Researcher: A glutamate in a helix of the minor tail protein sits against the CDR2 loop of our starting nanobody.

The target sequence is MSELAASLERIVTALEAAGVSATTDARNLNPPCAWVTVADVTTPTLCGGYQVRAAVCLIAGDFGSGQSLGALGELLDKAAEVVTFDEPVKPMTVTPPGVGVALPALVITTTT

The starting nanobody is EVQLVESGGGLVQAGGSLRLSCVASGIDIKYTIMAWYRQPPGNERDWVATIGKKAAFYADSVKGRFTVSRDNAKNTLYLQMNSLEPEDTATYYCWDERNGIWGQGTLVTVSS

The predicted pose of the binder on its target:
């Protein structure tokens, strides 16, 4: 497994330990869940190698408008236990394959 | 600058106990998400336990037997390992989630 893939899988493992279903594969999104992907990759100057910033997209299930915010809050509280937030968490929408509707999401950026 | 130094590994009989230590410098572990991983001979590193901001999380294979904790005054992370089994034989690594830093590891060998 590449170090890039290993970095994302460590985040998946941590999220699942905290009770958040997570995956790196966008084809396997079953909200409520977290989609873990690369935000960017940089090369540190002194130690060599590269540094990965990950995007953790917390995606609520489609259970009605009032329940979406509560579901996102619960996902966020769990993720905060095991993921450091590098930036303010940003809202977005995601339309997972097979769901057919746009779902509310929150994006966490974290350094691995 | 950030350094993690594990210690406390050794040879132990099945059913025995060990306490691993990870002394940190360059970070304040009170405010850091930290984890233990282990690498069995010839295998990839496997997640063991994470100490989050409010709670600790464990792999299913170690729940009830292992306990992770912090001593903030000594800036030290601990892993208490009880009821050890031969399958627990591995090099154990301390991991700093924020900076992506590993310690050098400490070898635990559990004999039958």
């Amino acid at each position: 497994m590449s170090e890039l893939a290993a970095s994302l899988e460590r985040i998946v493992t941590a999220l699942e330990a905290a009770g958040v279903s997570a995956t790196t594969d966008a084809r396997n999104l079953n909200p409520p869940c977290a989609w873990v992907t690369v935000a960017d990759v940089t090369t540190p100057t002194l130690c060599g190698g590269y540094q990965v910033r990950a995007a953790v997209c917390l995606i609520a299930g489609d259970f009605g408008s009032g329940q979406s915010l509560g579901a996102l809050g619960e996902l966020l509280d769990k993720a905060a236990e095991v993921v450091t937030f590098d930036e303010p968490v940003k809202p977005m929408t995601v339309t997972p394959p097979g769901v057919g509707v746009a779902l509310p999401a929150l994006v966490i950026t974290t350094t691995t | 600058e950030v350094q993690l130094v594990e210690s406390g590994g050794g040879l132990v009989q099945a059913g025995g106990s060990l306490r691993l230590s990870c002394v940190a410098s360059g970070i304040d572990i009170k405010y850091t998400i930290m984890a233990w991983y282990r690498q069995p001979p010839g295998n990839e590193r496997d997640w063991v336990a994470t100490i989050g901001k409010k709670a600790a999380f464990y792999a299913d294979s170690v729940k009830g037997r292992f306990t992770v904790s912090r001593d903030n005054a000594k800036n030290t992370l601990y892993l208490q390992m009880n009821s050890l089994e031969p399958e627990d034989t591995a090099t154990y690594y301390c991991w700093d989630e924020r900076n992506g830093i590993w310690g050098q590891g400490t070898l635990v060998t559990v004999s039958s």

How do they meet?

Modeller: Structures and outcomes alike are inferred from computer predictions, not measured. Numbering runs sequentially along each chain, without an antibody scheme. That glutamate, Glu81, hydrogen bonds to the backbone of binder residues 53 to 55. The binder's Ile33, Trp47 and Phe57 cover a largely nonpolar patch beside it, while Tyr37, Trp95 and Trp102 rest against target Arg10.

Researcher: What happens with G52T in CDR2 and G100S in CDR3?

Modeller: The variant ranks far worse, with no reliable pose, so the start remains the running best. Binder Gly52 grazes target Glu81, and Gly100 has no steady partner. Threonine may crowd CDR2, though either replacement could be responsible.

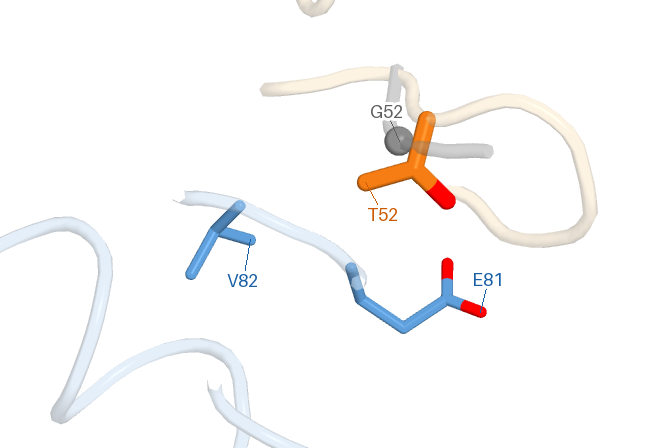
G52T is overlaid on the earlier pose near target Glu81 and Val82, with the old side chain gray, the new one orange and target residues blue. Dashes in these pictures mark polar contacts in a single prediction; only those that persist from model to model count as bonds in the text.

Researcher: And F57Y in CDR2 with R98A in CDR3?

Modeller: Predicted affinity is higher, and both are carried forward. Tyr57 keeps the ring's packing against target Ala17, Ala18, Glu81 and Val82, and its hydroxyl adds a hydrogen bond to Glu81. Ala98 still touches target Thr84 but gives up arginine's salt bridge to Asp86, and binder Lys53 loses one of its bonds to Glu81. The new bond plausibly outweighs these losses, although its effect is not isolated.

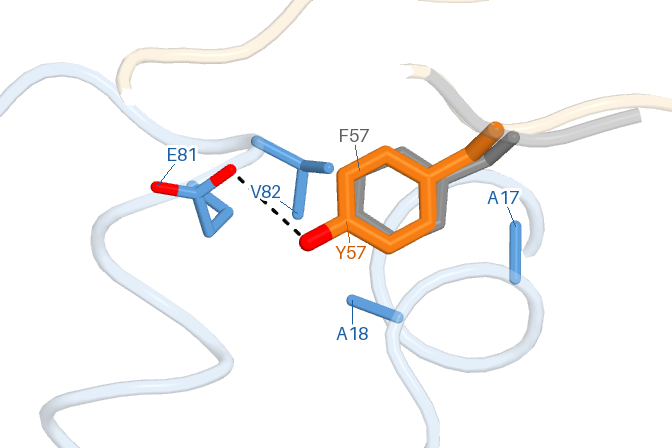
F57Y is shown with target Ala17, Ala18, Glu81 and Val82.

Researcher: What about A55K in CDR2 and G100N?

Modeller: This ranks better and becomes the running best. Where glycine only brushed target Thr112, Asn100 lies against it and hydrogen bonds to Arg10, as suits a polar amide. Lys55 keeps alanine's backbone bond to Glu81. The new contacts belong to asparagine, but either replacement may contribute.

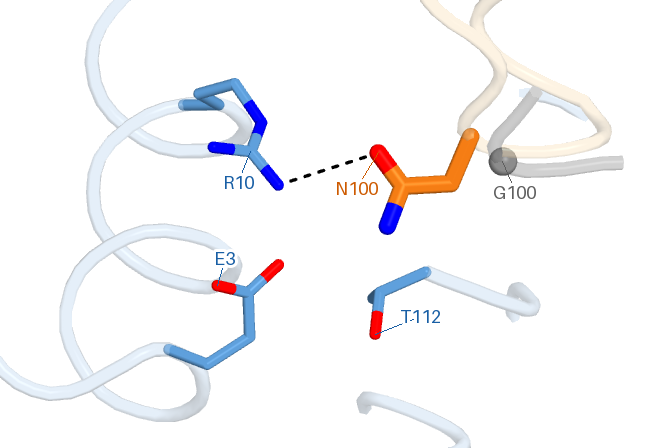
G100N is shown with target Glu3, Arg10 and Thr112.

Researcher: How do Y31N and T32R fare in CDR1?

Modeller: Together they are expected to enhance affinity, and both join the running best. Neither position touches the target steadily before or after, so the contacts do not explain the gain.

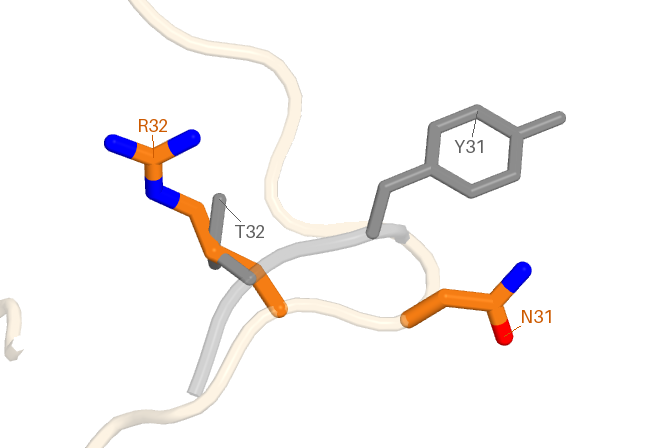
Y31N and T32R are shown with no target residue close enough to draw.

Researcher: What about K30S in CDR1 with K55A?

Modeller: That is a predicted loss, so both lysines stay. Position 30 has no lasting contact either way, and position 55 keeps its backbone bond to Glu81. Removing positive charge might weaken attraction to this acidic target, but the direct contacts offer no explanation.

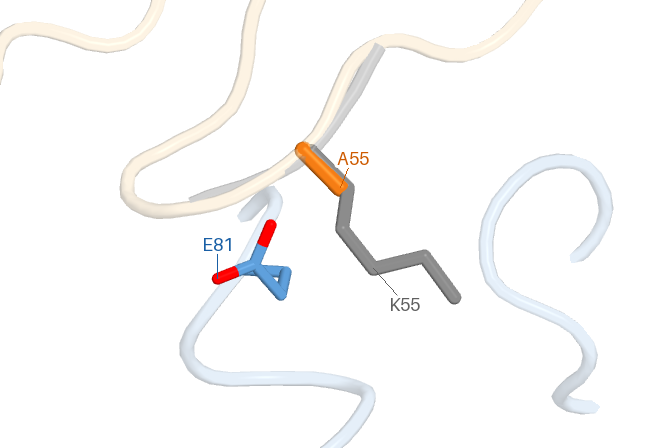
K55A is shown with target Glu81.

Researcher: And Y57F with A98I?

Modeller: It ranks far worse than the running best and is dropped. Ile98 rests against target Thr84, which alanine now only skims, while Phe57 keeps its packing but cannot hydrogen bond to Glu81. The missing hydroxyl is a plausible cause, though the bulkier isoleucine may also matter.

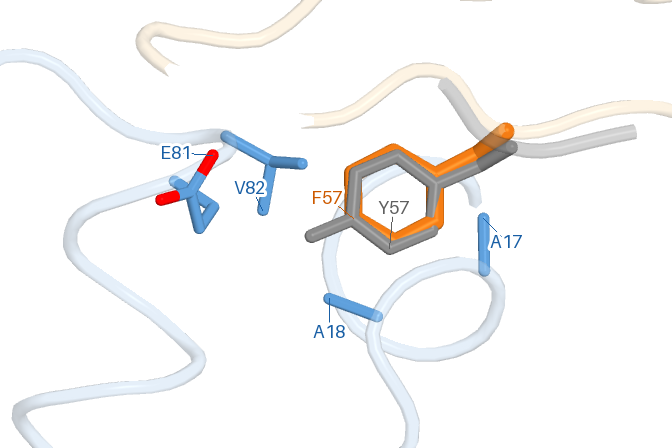
Y57F is shown with target Ala17, Ala18, Glu81 and Val82.

Researcher: What if Y57F comes with E97Q in CDR3?

Modeller: Predicted affinity is much lower, and neither is kept. Binder Glu97 hydrogen bonds to both the backbone and side chain of target Thr84, whereas neutral Gln97 turns to Thr110 and the Thr111 backbone. Binder Asn100 gains a bond to the Thr112 backbone, but Glu81 loses its bonds to binder positions 53 and 57. Two anchoring points are disturbed at once.

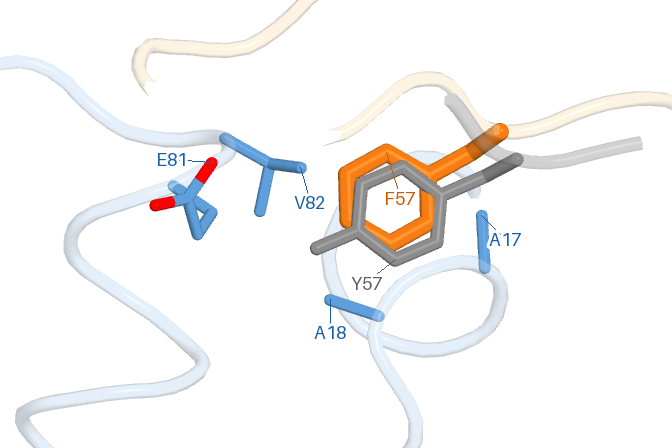
Y57F appears beside target Ala17, Ala18, Glu81 and Val82.

Researcher: How about K53R and K54R in CDR2?

Modeller: The ranking is essentially unchanged, so the running best keeps its lysines. Arg53 adds hydrogen bonds to target Thr84 and the Ala80 backbone, while Arg54 loses lysine's packing against Glu81. Both retain their backbone bonds to Glu81. The changes may cancel, or these side chains may matter little.

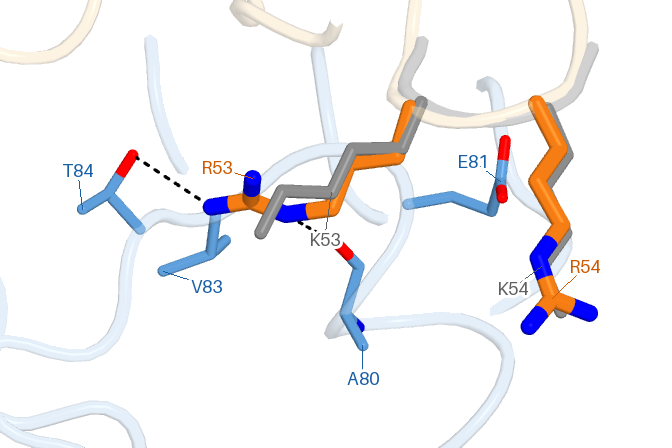
K53R and K54R are shown with target Ala80, Glu81, Val83 and Thr84.

Researcher: What do K55A and E97D do?

Modeller: They bring a large predicted loss and are set aside. Ala55 still bonds to Glu81, and Asp97 to Thr84. Elsewhere, binder Lys53 loses its backbone bond to Glu81, and Trp95 and Asn100 both lose target Arg10, although Asn100 gains a bond to the Thr112 backbone. Perhaps the shorter acid reaches Thr84 only by shifting the binder.

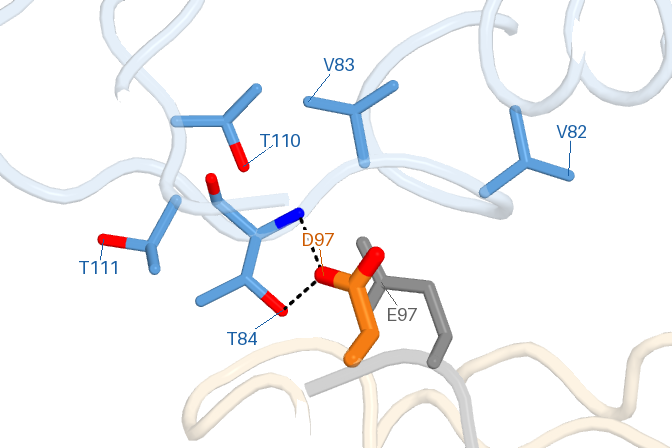
E97D is shown with target Val82, Val83, Thr84, Thr110 and Thr111.

Researcher: And Y57F with N100G?

Modeller: This variant ranks worse and is not carried forward. In the running best, Asn100 bonds to target Glu3 as well as Arg10 and lies against Thr112. Glycine gives up all of that, and Phe57 drops the bond to Glu81. A new bond from binder Glu97 to target Thr110 apparently does not compensate.

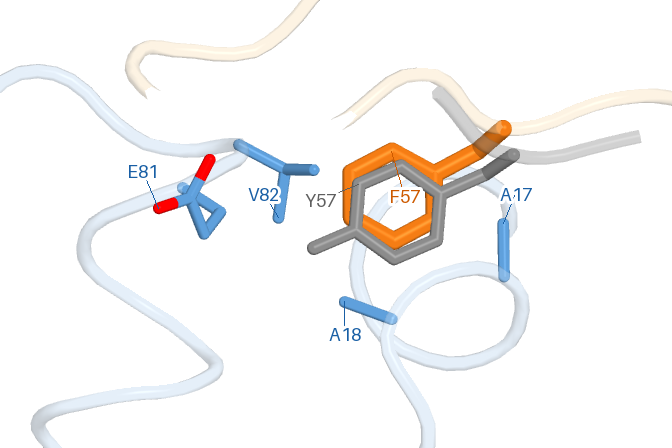
Y57F is drawn with target Ala17, Ala18, Glu81 and Val82.

Researcher: What about T50M and Y57G, both in CDR2?

Modeller: They are expected to reduce affinity sharply, so the running best stands. Binder Thr50 only brushes target Val82, while Tyr57 covers it and the neighboring alanines. Glycine removes that ring and methionine adds bulk nearby, but without a dependable pose the cause stays uncertain.

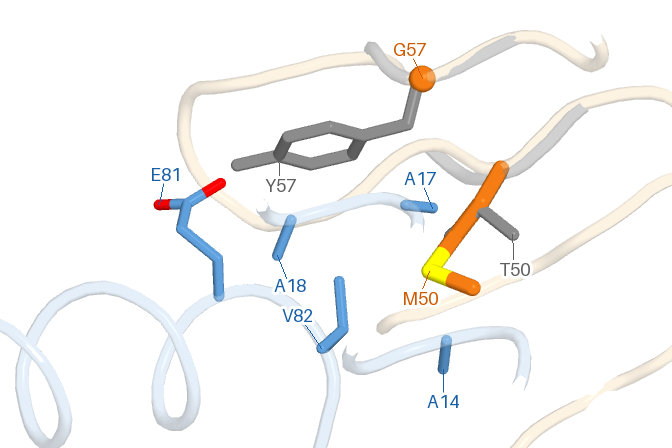
Y57G and T50M are overlaid on the earlier pose near target Ala14, Ala17, Ala18, Glu81 and Val82.

Researcher: How does K53R fare with N100Y?

Modeller: The pair ranks far worse and is discarded. Tyr100 keeps the bonds to target Glu3 and Arg10 and lies against both Thr112 and Arg10, while binder Trp95 loses its packing on Arg10. Arg53 adds a bond to the target's Ala80 backbone. Since K53R was tolerated alongside K54R, the likelier problem is the large ring displacing Trp95.

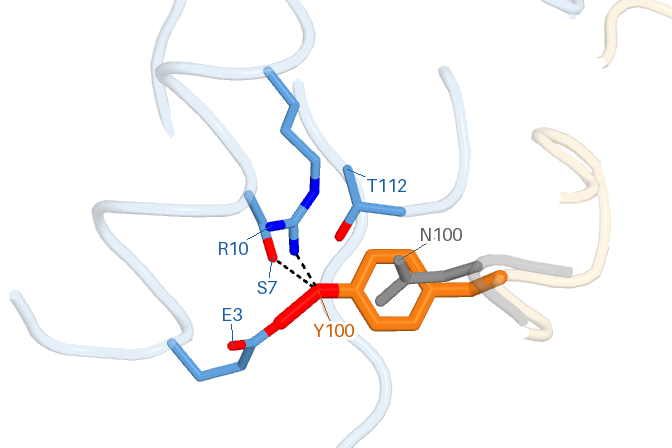
N100Y is shown with target Glu3, Ser7, Arg10 and Thr112.

Researcher: And Y57W with E97H?

Modeller: Predicted affinity is far lower, so neither is adopted. The variant cannot be placed with confidence. Tryptophan lacks the hydroxyl that bonds to Glu81, and histidine lacks the carboxylate that holds Thr84, so either could unsettle the interface.

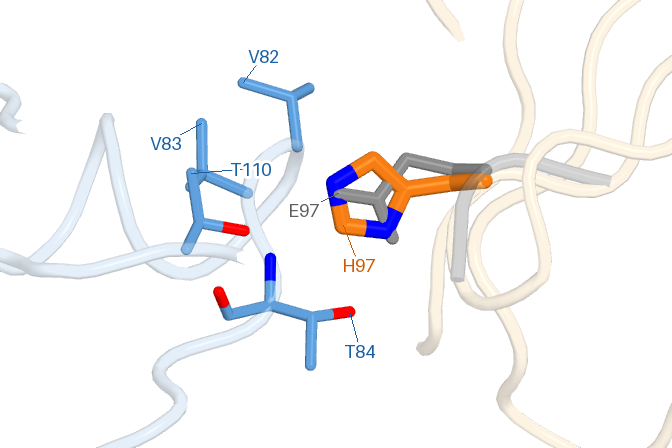
E97H is overlaid on the earlier pose near target Val82, Val83, Thr84 and Thr110.

Researcher: What happens with K53R and Y57R?

Modeller: The predicted loss is large, and the running best is unchanged. No convincing pose emerges. Arginine could in principle pair with Glu81, but a flexible, charged side chain at 57 probably covers the target's alanines and valine less well than a ring.

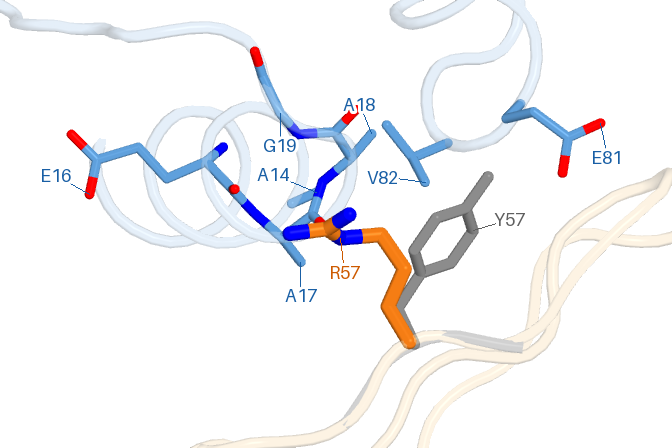
Y57R is overlaid on the earlier pose near target Ala17, Ala18, Glu81 and Val82.

Researcher: How about G52N with N100L?

Modeller: It ranks far worse, has no settled pose and is dropped. Leucine resembles asparagine in size, but its side chain cannot hydrogen bond to target Glu3 or Arg10. Asn52 may also crowd the loop beside Glu81.

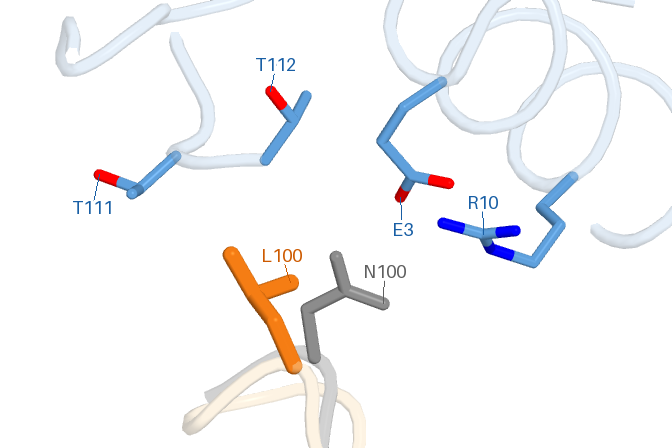
N100L is overlaid on the earlier pose near target Glu3, Arg10, Thr111 and Thr112.

Researcher: And I33L in CDR1 with N100I?

Modeller: These are expected to reduce affinity greatly and are not kept. Binder Ile33 fits against target Glu81, Val82 and Val83, and leucine's different branching might spoil that fit. Ile100 removes a polar group facing charged residues. The pose is too uncertain to tell these explanations apart.

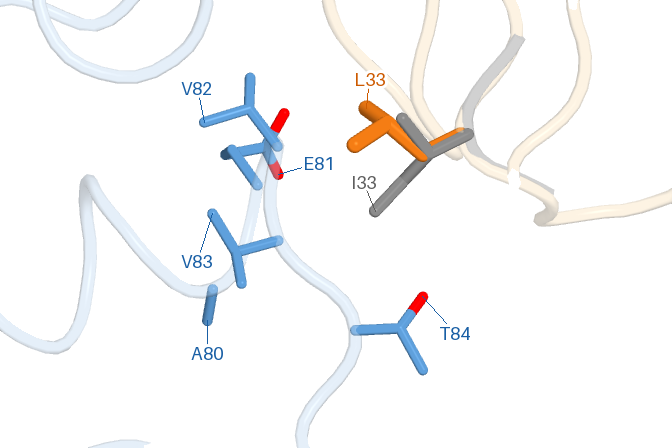
I33L is overlaid on the earlier pose near target Ala80, Glu81, Val82, Val83 and Thr84.

Researcher: What do G52D and E97S do?

Modeller: Predicted affinity falls far below that of the running best, which stays. There is no trustworthy pose, but Asp52 would put a negative charge near target Glu81, and serine may be too short to reproduce Glu97's bonds to Thr84.

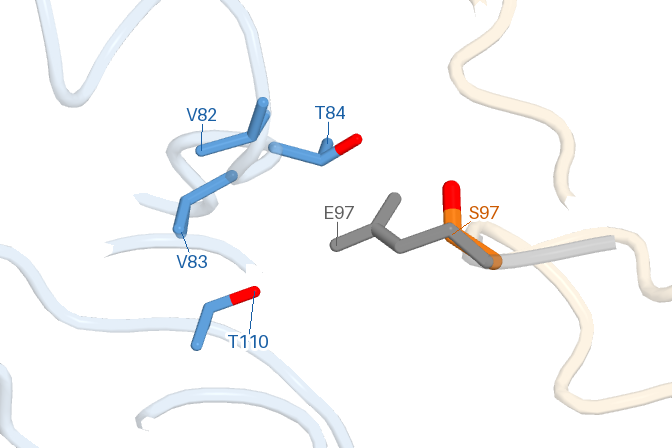
E97S is overlaid on the earlier pose near target Val82, Val83, Thr84 and Thr110.

Researcher: What about K54R with Y57F?

Modeller: That variant ranks far worse and is set aside. Arg54 keeps lysine's contacts and adds a salt bridge to target Glu81, yet Glu81 loses its bonds to the tyrosine hydroxyl and the binder's Lys53 backbone. Every variant containing Y57F ranks lower, which suggests that the hydroxyl matters, although it never changes alone.

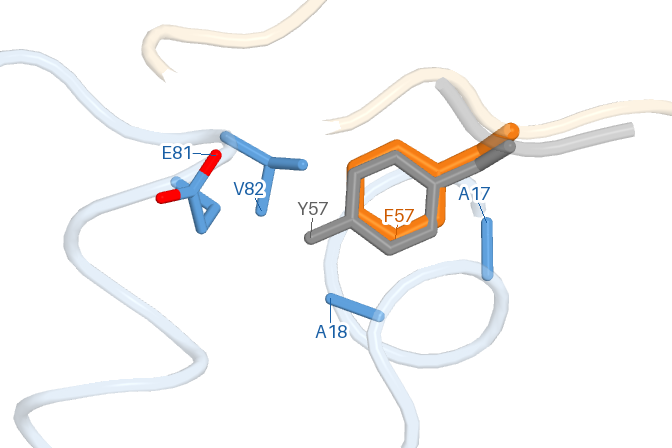
Y57F is shown beside target Ala17, Ala18, Glu81 and Val82.

Researcher: Which design is best overall?

Modeller: The one carrying Y31N, T32R, A55K, F57Y, R98A and G100N. It ranks far better than the start, and its interface is predicted with moderate confidence.

Its sequence is EVQLVESGGGLVQAGGSLRLSCVASGIDIKNRIMAWYRQPPGNERDWVATIGKKKAYYADSVKGRFTVSRDNAKNTLYLQMNSLEPEDTATYYCWDEANNIWGQGTLVTVSS

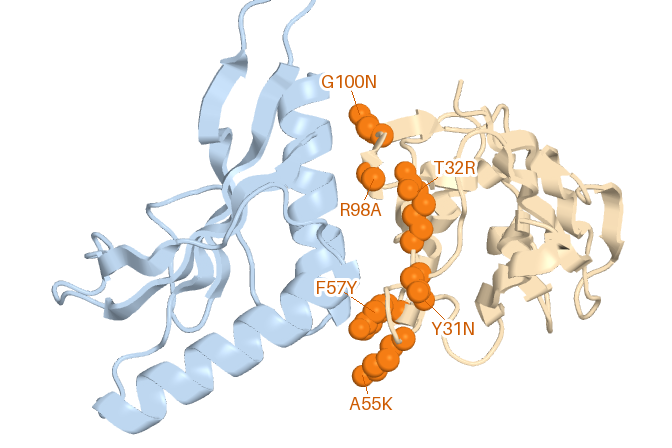
The final complex shows the target in pale blue and the binder in pale orange, with side chains that differ from the start as orange spheres.

Researcher: So what does this target want from a binder?

Modeller: The predictions favor a CDR2 whose backbone at 53 to 55 holds target Glu81, with tyrosine at 57 bonding to the same glutamate while covering Ala17, Ala18 and Val82. Binder Ile33 and Trp47 complete that packing. They also favor glutamate at 97 for target Thr84, and a compact, polar asparagine at 100 for target Glu3 and Arg10, leaving the binder's aromatic Tyr37, Trp95 and Trp102 against Arg10. Asn31, Arg32, Lys55 and Ala98 accompany predicted gains without adding contacts, and arginines at 53 and 54 are tolerated together.

The predictions argue against enlarging Gly52, removing the ring or hydroxyl at 57, shortening or neutralizing Glu97, and putting a bulky or nonpolar side chain at 100. Because the replacements all come in pairs, each of these preferences remains an inference.